# Tuning a minibinder against the ClpP protease subunit

The target was the proteolytic subunit of the bacterial ATP-dependent Clp protease, known as ClpP.

Target sequence: MDIYINFNLGVSPESTQAFFKIIQEQLSKGMKKLHLLISSPGGNVDPGIAIYNFLKGLPIEVITHNYGSCDSIAALVFCSGVKRYTVSNSRFLIHGIGLTVQNQRFNETNLREMLDSLKNQRETMSKIIAEECKKKIEDVEQDMLKGIVLSPEDAIKYGLVTEIKDNLIPSGINFINVSL

The site comprised a pair of short strands, the loop following them and an adjoining helix, with one more distant helical residue at its edge. The binder was a minibinder of 63 residues.

Starting binder: SLSDKQIKALRAMLRKFYGDEFDDDDDDDVDLEIWLEGDDLVVEKDGDTRTITDEQLDAAAAQ

Co-folded model of the target and the binder:
């Protein structure tokens, strides 16, 4: 059973939870193939890594389809597809990750935890993108440092996209929208 | 992973850069953005951006 899910949110703990609830419901209904339609500015790194890993761990085929932009950690979520499509008028942004710190105590323990997490997050993101795009990790790290924008054609050359496809959903098929 | 000396040096650097806004009490909160540029740490607060190189951190930790 093919299921179409639209993810048009920032990547956050809340949007991740909403997405996983839908995934659980559709798995219980016999979902075998997920078509993840995505346009996202990215957001929180660990929730995005969780989405990637969760989808890779499911006994389903995942197809991702960018219809706008997949920026930062959203490009990592996009990599969860074994087939990865984008529309002609779209982009990807591959750039470095950071932490927005709010209301945080900066004692030595918390500072160490944040810096170790930031280094681990960068390594995890670059490793996944490198593996999925069949690139050297060092090259992806340099691309993230520069902050590169990929057109659909560039994304094919990069190994990120398998095919440019403008059609998102077959006629007569509905989709499930991830909502907060 | 950073050593204890490196973490102490980094905290001291951040406190020097931002003064009283970067307190070492358990109840004090700081708002800033942190990211990595290669091995360098970049910190931004209220439009003020500073780069802490690996060399600077090691030199400060050696003192």
């Amino acid at each position: 059973m093919d299921i179409y899910i639209n993810f048009n949110l920032g990547v956050s703990p809340e949007s991740t939870q909403a997405f996983f609830k839908i995934i659980q419901e559709q798995l219980s209904k016999g979902m075998k193939k997920l078509h993840l339609l995505i346009s996202s500015p990215g957001g929180n790194v660990d929730p995005g890594i969780a989405i990637y890993n969760f989808l890779k761990g499911l006994p389903i085929e995942v197809i991702t389809h960018n219809y706008g932009s997949c920026d930062s950690i959203a490009a990592l979520v996009f990599c969860s597809g074994v087939k990865r499509y984008t529309v002609s008028n779209s982009r990807f942004l591959i750039h470095g990750i950071g932490l927005t710190v709010q209301n945080q105590r900066f004692n030595e323990t918390n500072l160490r935890e944040m810096l170790d997490s930031l280094k681990n997050q960068r390594e995890t993101m670059s490793k996944i993108i490198a593996e999925e795009c069949k690139k050297k990790i060092e090259d992806v790290e340099q691309d993230m440092l520069k902050g590169i924008v990929l057109s659909p054609e560039d994304a094919i050359k990069y190994g990120l996209v398998t095919e440019i496809k403008d059609n998102l959903i077959p006629s007569g098929i509905n989709f499930i929208n991830v909502s907060l | 992973s950073l050593s204890d000396k490196q973490i102490k040096a980094l905290r001291a650097m951040l406190r020097k850069f931002y003064g009283d806004e970067f307190d070492d009490d358990d109840d004090d909160d700081v708002d800033l953005e942190i990211w990595l540029e290669g091995d360098d740490l970049v910190v931004e607060k209220d439009g003020d951006t500073r780069t802490i190189t690996d060399e600077q951190l090691d030199a400060a930790a050696a003192q």

The binder's first strand paired with the target's Leu99 and Val101, while its first helix lay against the target's Phe106, Glu108, Leu111 and Arg112. Each candidate carried mutations in the binder and was compared with the baseline, the best design up to that point. All structures and binding effects described here were predicted by a model, and none should be taken as a measurement.

## Lysine in place of Leu32, valine in place of Ile34

Both binder residues sat in the first strand. Leu32 shared backbone hydrogen bonding with the target's Val101 and packed against Val101 and Phe106, while Ile34 paired with the target's Leu99.

Predicted affinity fell, and no reliable pose emerged. A lysine charge on that hydrophobic surface was a plausible cause, although valine could have contributed.

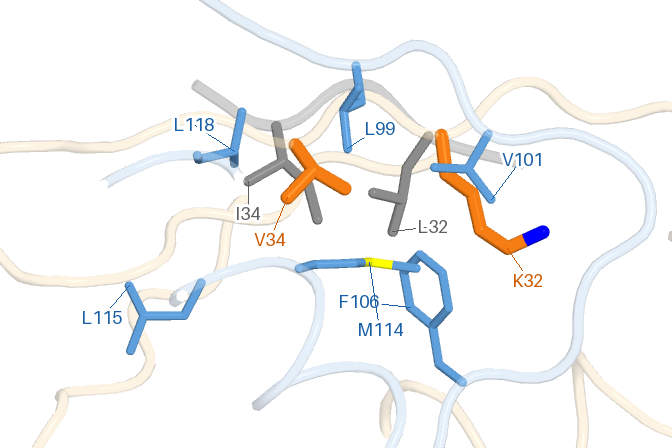
Lysine in place of Leu32 and valine in place of Ile34 near the target's Leu99, Val101 and Phe106, with old side chains gray, new ones orange and target residues blue. In every panel, a dashed line is a polar contact in that particular model; the text follows the consensus of the predictions, so the two can differ.

## Phenylalanine in place of Leu32

This candidate changed only the leucine facing the target's Val101 and Phe106. It scored level with the baseline and was not kept. The ring preserved those contacts and reached the target's Met114, suggesting room for a larger hydrophobic group.

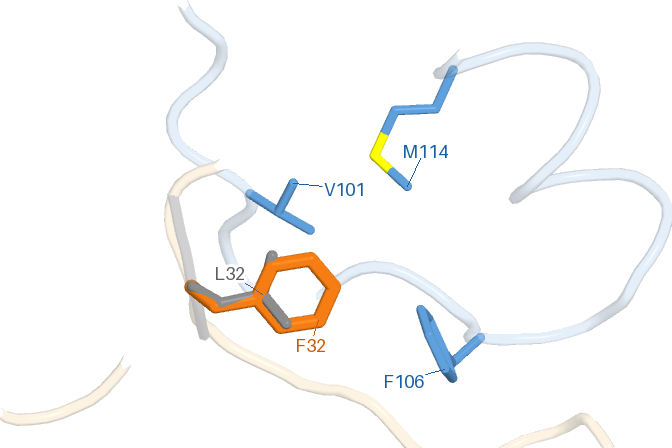
Phenylalanine in place of Leu32, beside the target's Val101, Phe106 and Met114.

## Lysine in place of Arg11

From the binder's first helix, Arg11 hydrogen-bonded to the backbone of the target's Phe106 and rested against Asn107. Predicted affinity hardly moved. Lysine only grazed that region, so arginine's hydrogen bond appeared dispensable.

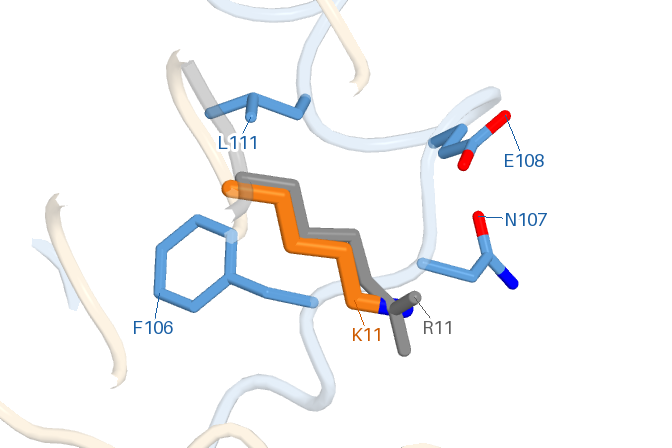
Lysine in place of Arg11, near the target's Phe106, Asn107, Glu108 and Leu111.

## Threonine in place of Ile34

The binder's Ile34 held the target's Leu99 through its backbone. The modelled interaction stayed about the same. Threonine, which also branches close to the backbone, kept the pairing and touched the target's Leu99, Met114 and Leu118. Its hydroxyl may have offset any benefit in those nonpolar surroundings.

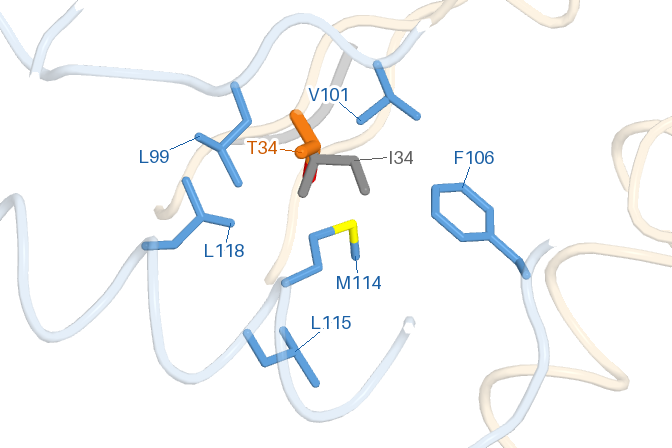
Threonine in place of Ile34, among the target's Leu99, Met114 and Leu118.

## Phenylalanine in place of Leu14

Leu14, in the binder's first helix, packed against the target's Phe106 and Leu111. This candidate also scored alongside the baseline. The ring retained Phe106 but lost Leu111, so extra bulk seemed to offer no advantage.

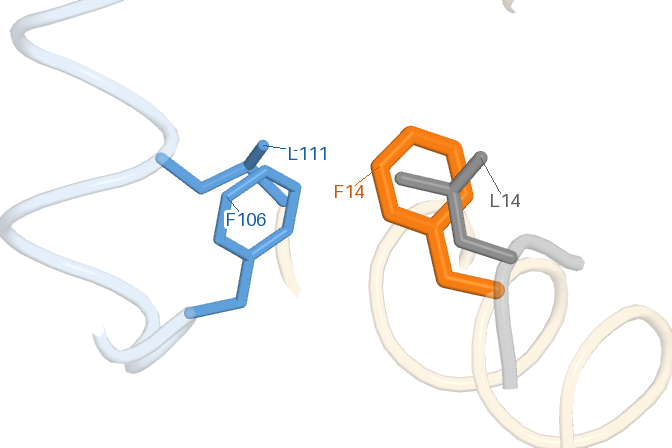
Phenylalanine in place of Leu14, with the target's Phe106 and Leu111.

## Histidine in place of Asp28

The binder's loop residue Asp28 only brushed the target's Gln104 and Arg105. Predicted affinity was essentially unchanged, probably because histidine remained just as peripheral. The starting design was still the baseline.

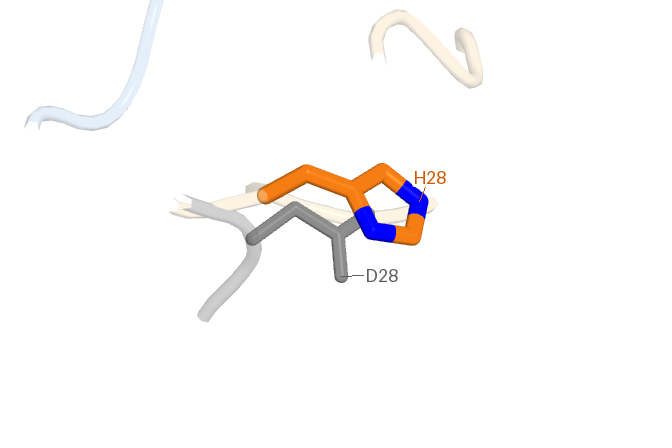
Histidine in place of Asp28, with no target residue near enough to be drawn.

## Serine in place of Asp31, leucine in place of Ile34

In the binder's first strand, Asp31 lay against the target's Gln102 and hydrogen-bonded to the Asn103 backbone. Ile34 paired with the target's Leu99.

The modelled interaction got stronger, and both mutations entered the baseline. Serine made little contact, but leucine added packing against the target's Leu99 and Met114, and the binder's Val30 gained backbone pairing with Asn103. The strand may have settled more snugly, though neither mutation could be credited alone.

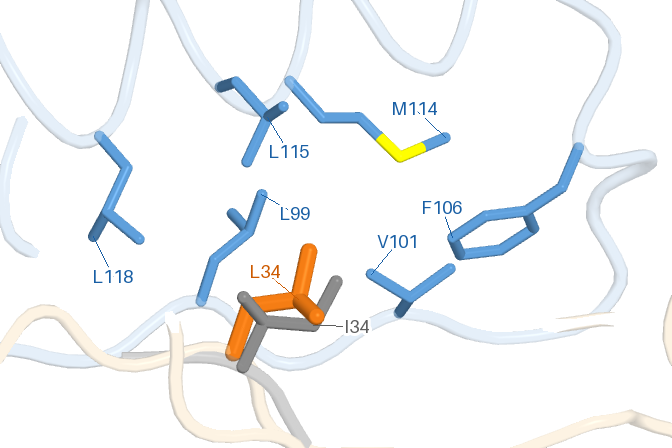
Leucine in place of Ile34, among the target's Leu99, Met114 and Leu118.

## Leucine in place of Asp29

Asp29, in the loop just before the binder's first strand, touched the target's Asn103. Predicted affinity rose, and leucine was carried forward. It spread across the target's Asn103, Gln104 and Arg105. Polar side chains have nonpolar stems, and leucine probably covered these more easily than aspartate could.

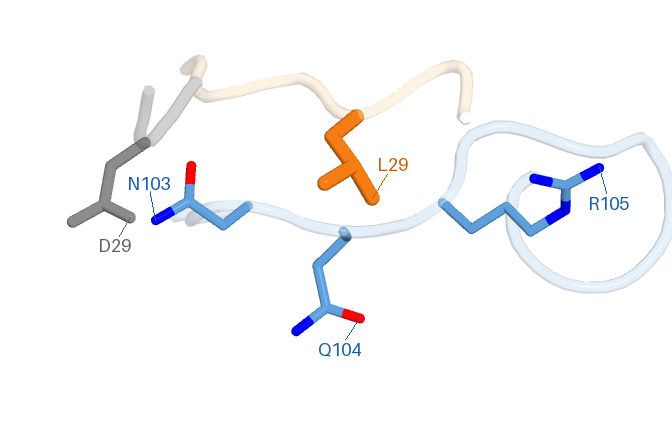
Leucine in place of Asp29 beside the target's Asn103, Gln104 and Arg105, with the old binder laid onto the new pose.

## Alanine in place of both Leu2 and Leu34

Near the binder's N-terminus, Leu2 made a backbone hydrogen bond to the target's Arg112. Leu34 paired with the target's Leu99 and packed against Leu99 and Met114.

The candidate scored below the baseline. The pose shifted, Ala2 had no lasting contact, and the binder's Asp4 lost its salt bridge to Arg112. Ala34 kept the pairing and Met114 but no longer packed on Leu99. Either truncation, or both, could have loosened the fit.

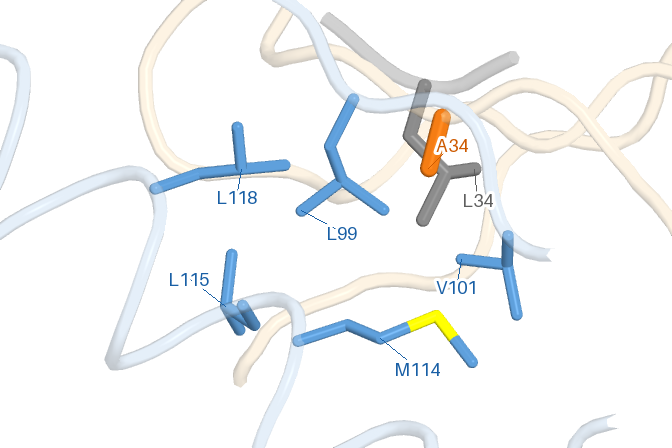
Alanine in place of Leu34, near the target's Leu99 and Met114.

## Valine in place of Leu41

Leu41 reached from the binder's second strand to the target's Leu115. This candidate scored above the baseline and replaced it. Valine kept the contact, and the binder's Leu34 now also met Leu115. The shorter side chain may have made room for its neighbor.

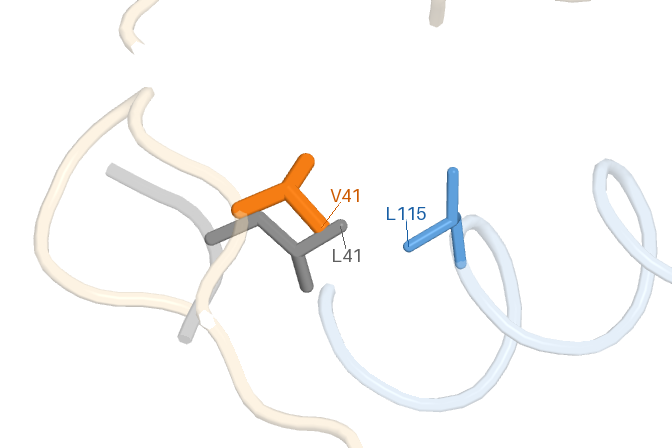
Valine in place of Leu41, against the target's Leu115.

## Glutamine in place of Leu2 and Leu14, aspartate in place of Phe22, tyrosine in place of Ser31

The binder's Leu14 and loop residue Phe22 both packed against the target's Phe106. Leu2 hydrogen-bonded to the target's Arg112, and Ser31, in this baseline, to the Asn103 backbone.

Predicted affinity fell sharply, and the model could not place the binder with confidence. Surrounding Phe106 with polar groups was a likely cost, but the mutations' effects could not be separated.

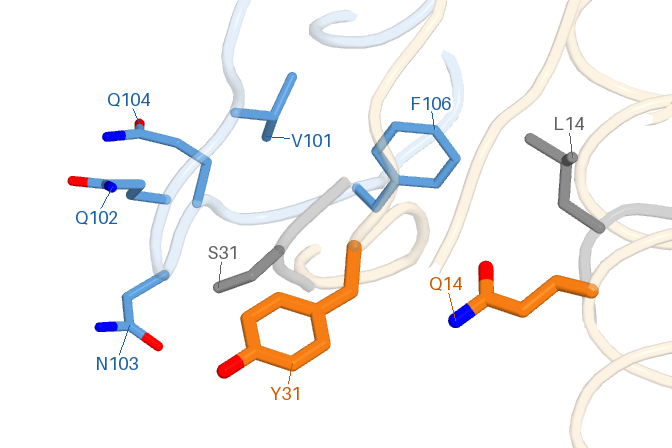
Tyrosine in place of Ser31 and glutamine in place of Leu14 near the target's Gln102, Asn103 and Phe106, with the variant laid onto the earlier pose.

## Tryptophan in place of Asp28, glutamate in place of Leu32

By now the binder's Asp28 shared backbone hydrogen bonding with the target's Phe106. Leu32 still paired with the target's Val101 and packed against Val101 and Phe106.

The modelled interaction got much weaker. Glutamate retained only the backbone pairing, while tryptophan took over the target's Asn103, Gln104 and Arg105 from the binder's Leu29. Both the charge in a hydrophobic spot and the displaced leucine may have hurt.

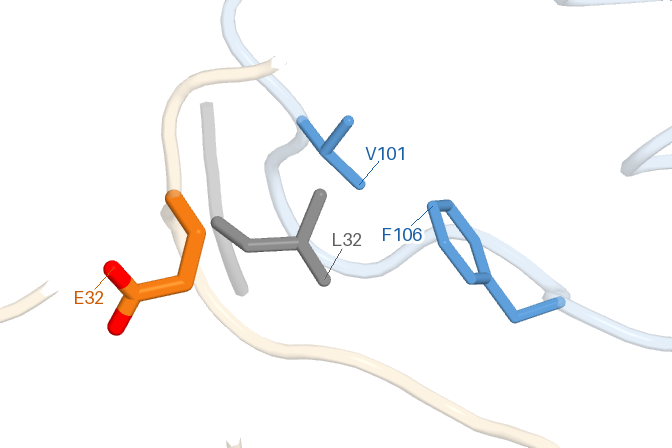
Glutamate in place of Leu32, facing the target's Val101 and Phe106.

## Lysine in place of Arg11, threonine in place of Asp26, alanine in place of Asp28, phenylalanine in place of Leu32

The binder's Arg11 bonded to the target's Phe106 backbone and touched Asn107 and Glu108. In the binder's loop, Asp26 touched Asn107 and Asp28 paired with Phe106, while the strand's Leu32 lay on Val101 and Phe106.

Predicted affinity rose, and the whole set joined the baseline. The binder's Lys11 and Lys8 formed salt bridges with the target's Glu108, and Phe32 reached Met114. Thr26 and Ala28 made little or no contact. Lys11 and Phe32 had each been neutral alone on the starting design, so the gain may have depended on their combination, the intervening mutations or the less acidic loop.

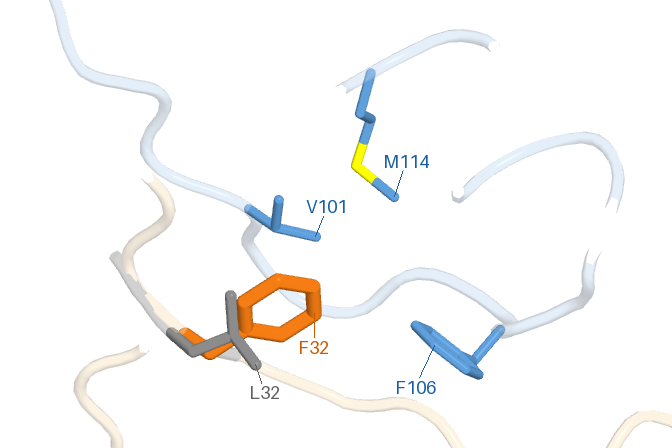
Phenylalanine in place of Leu32, with the target's Val101, Phe106 and Met114.

## Aspartate in place of Glu37

Glu37, at the end of the binder's first strand, packed against the target's Leu145. The candidate scored below the baseline. Aspartate kept both the charge and the contact, which left the decline unexplained.

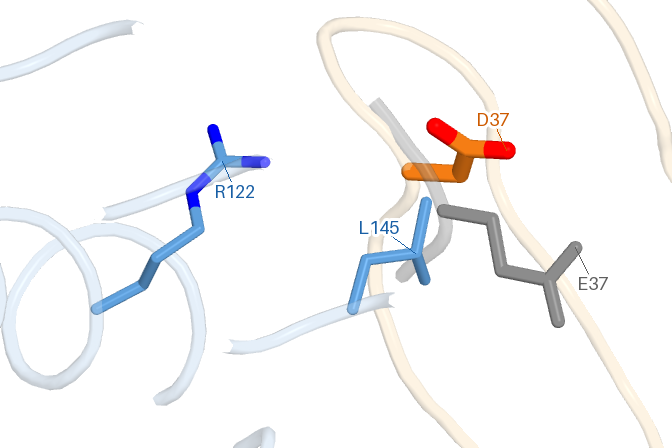
Aspartate in place of Glu37, near the target's Arg122 and Leu145.

## Leucine in place of Phe22

From its loop, the binder's Phe22 rested on the target's Phe106. With this mutation, the modelled interaction got weaker. Leucine still touched Phe106, but the binder's Lys8 and Lys11 lost their salt bridges to the target's Glu108. The aromatic ring may have helped position that part of the binder.

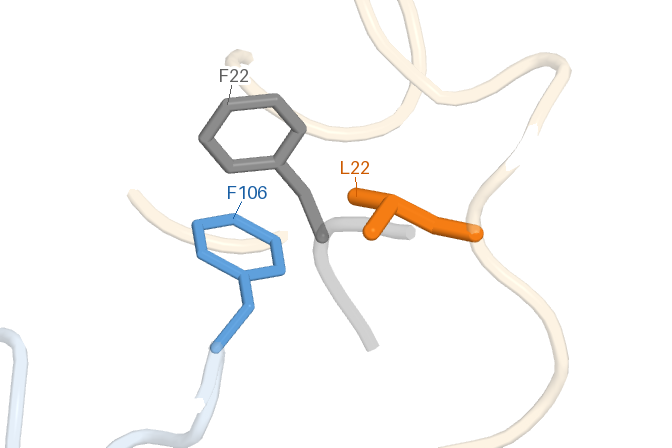
Leucine in place of Phe22 beside the target's Phe106, with the old binder laid onto the new pose.

## Asparagine in place of Ile7, tyrosine in place of Asp23, glycine in place of Asp27, alanine in place of Leu36

The binder's helical Ile7 packed against the target's Glu108 and Arg112, and its strand residue Leu36 against Leu118, Lys119 and Arg122. In the binder's loop, Asp23 grazed the target's Phe106 and Asp27 formed a salt bridge with Arg105.

This candidate scored far below the baseline and gave no trustworthy pose. Removing hydrophobic packing and a salt bridge together was probably too much, though no single mutation could be blamed.

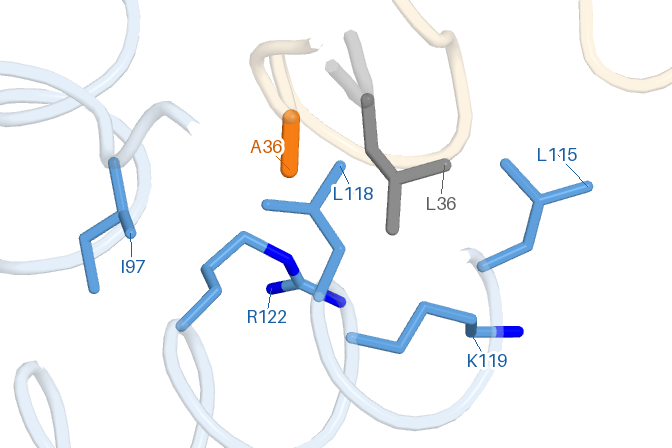
Alanine in place of Leu36, near the target's Leu118, Lys119 and Arg122.

## What the target asked of a binder

The best design carried Lys11, Thr26, Ala28, Leu29, Ser31, Phe32, Leu34 and Val41. It scored far above the start, with a confidently predicted interface.

Final binder: SLSDKQIKALKAMLRKFYGDEFDDDTDALVSFELWLEGDDVVVEKDGDTRTITDEQLDAAAAQ

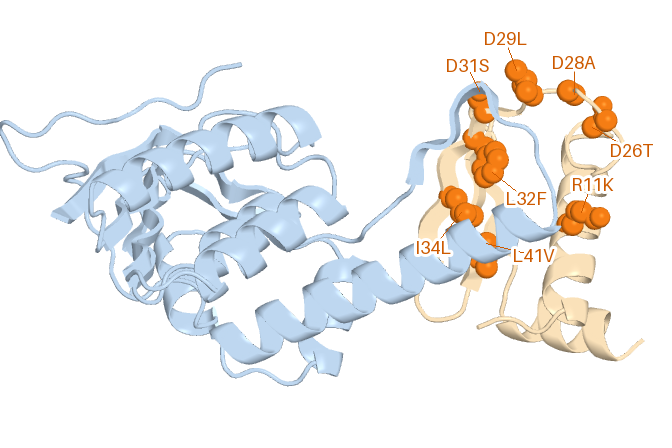
The final complex, with the target pale blue, the binder pale orange and side chains that differ from the start as orange spheres.

The predictions favored a binder strand paired with the target from Leu99 to Gln104, backed by hydrophobic side chains. Leucine or phenylalanine suited binder position 32, against the target's Val101 and Phe106. Binder Leu34 and the compact Val41 shared the target's Leu115, while Leu36 covered Leu118, Lys119 and Arg122. Around the target's Phe106, the model preferred an aromatic ring at binder position 22 and accepted leucine or phenylalanine at 14. On the neighboring target loop, it preferred leucine to aspartate at binder position 29.

Complementary charges lined the edges of the best design: binder Asp4 met the target's Arg112, Asp27 met Arg105, and Lys8 and Lys11 met Glu108. The predictions argued against shortening binder Glu37 or exchanging Phe22 for leucine. On the less direct evidence of combined mutations, they also disfavored a charge at binder position 32, and trimming its hydrophobic contact residues to alanine or replacing several of them with polar ones.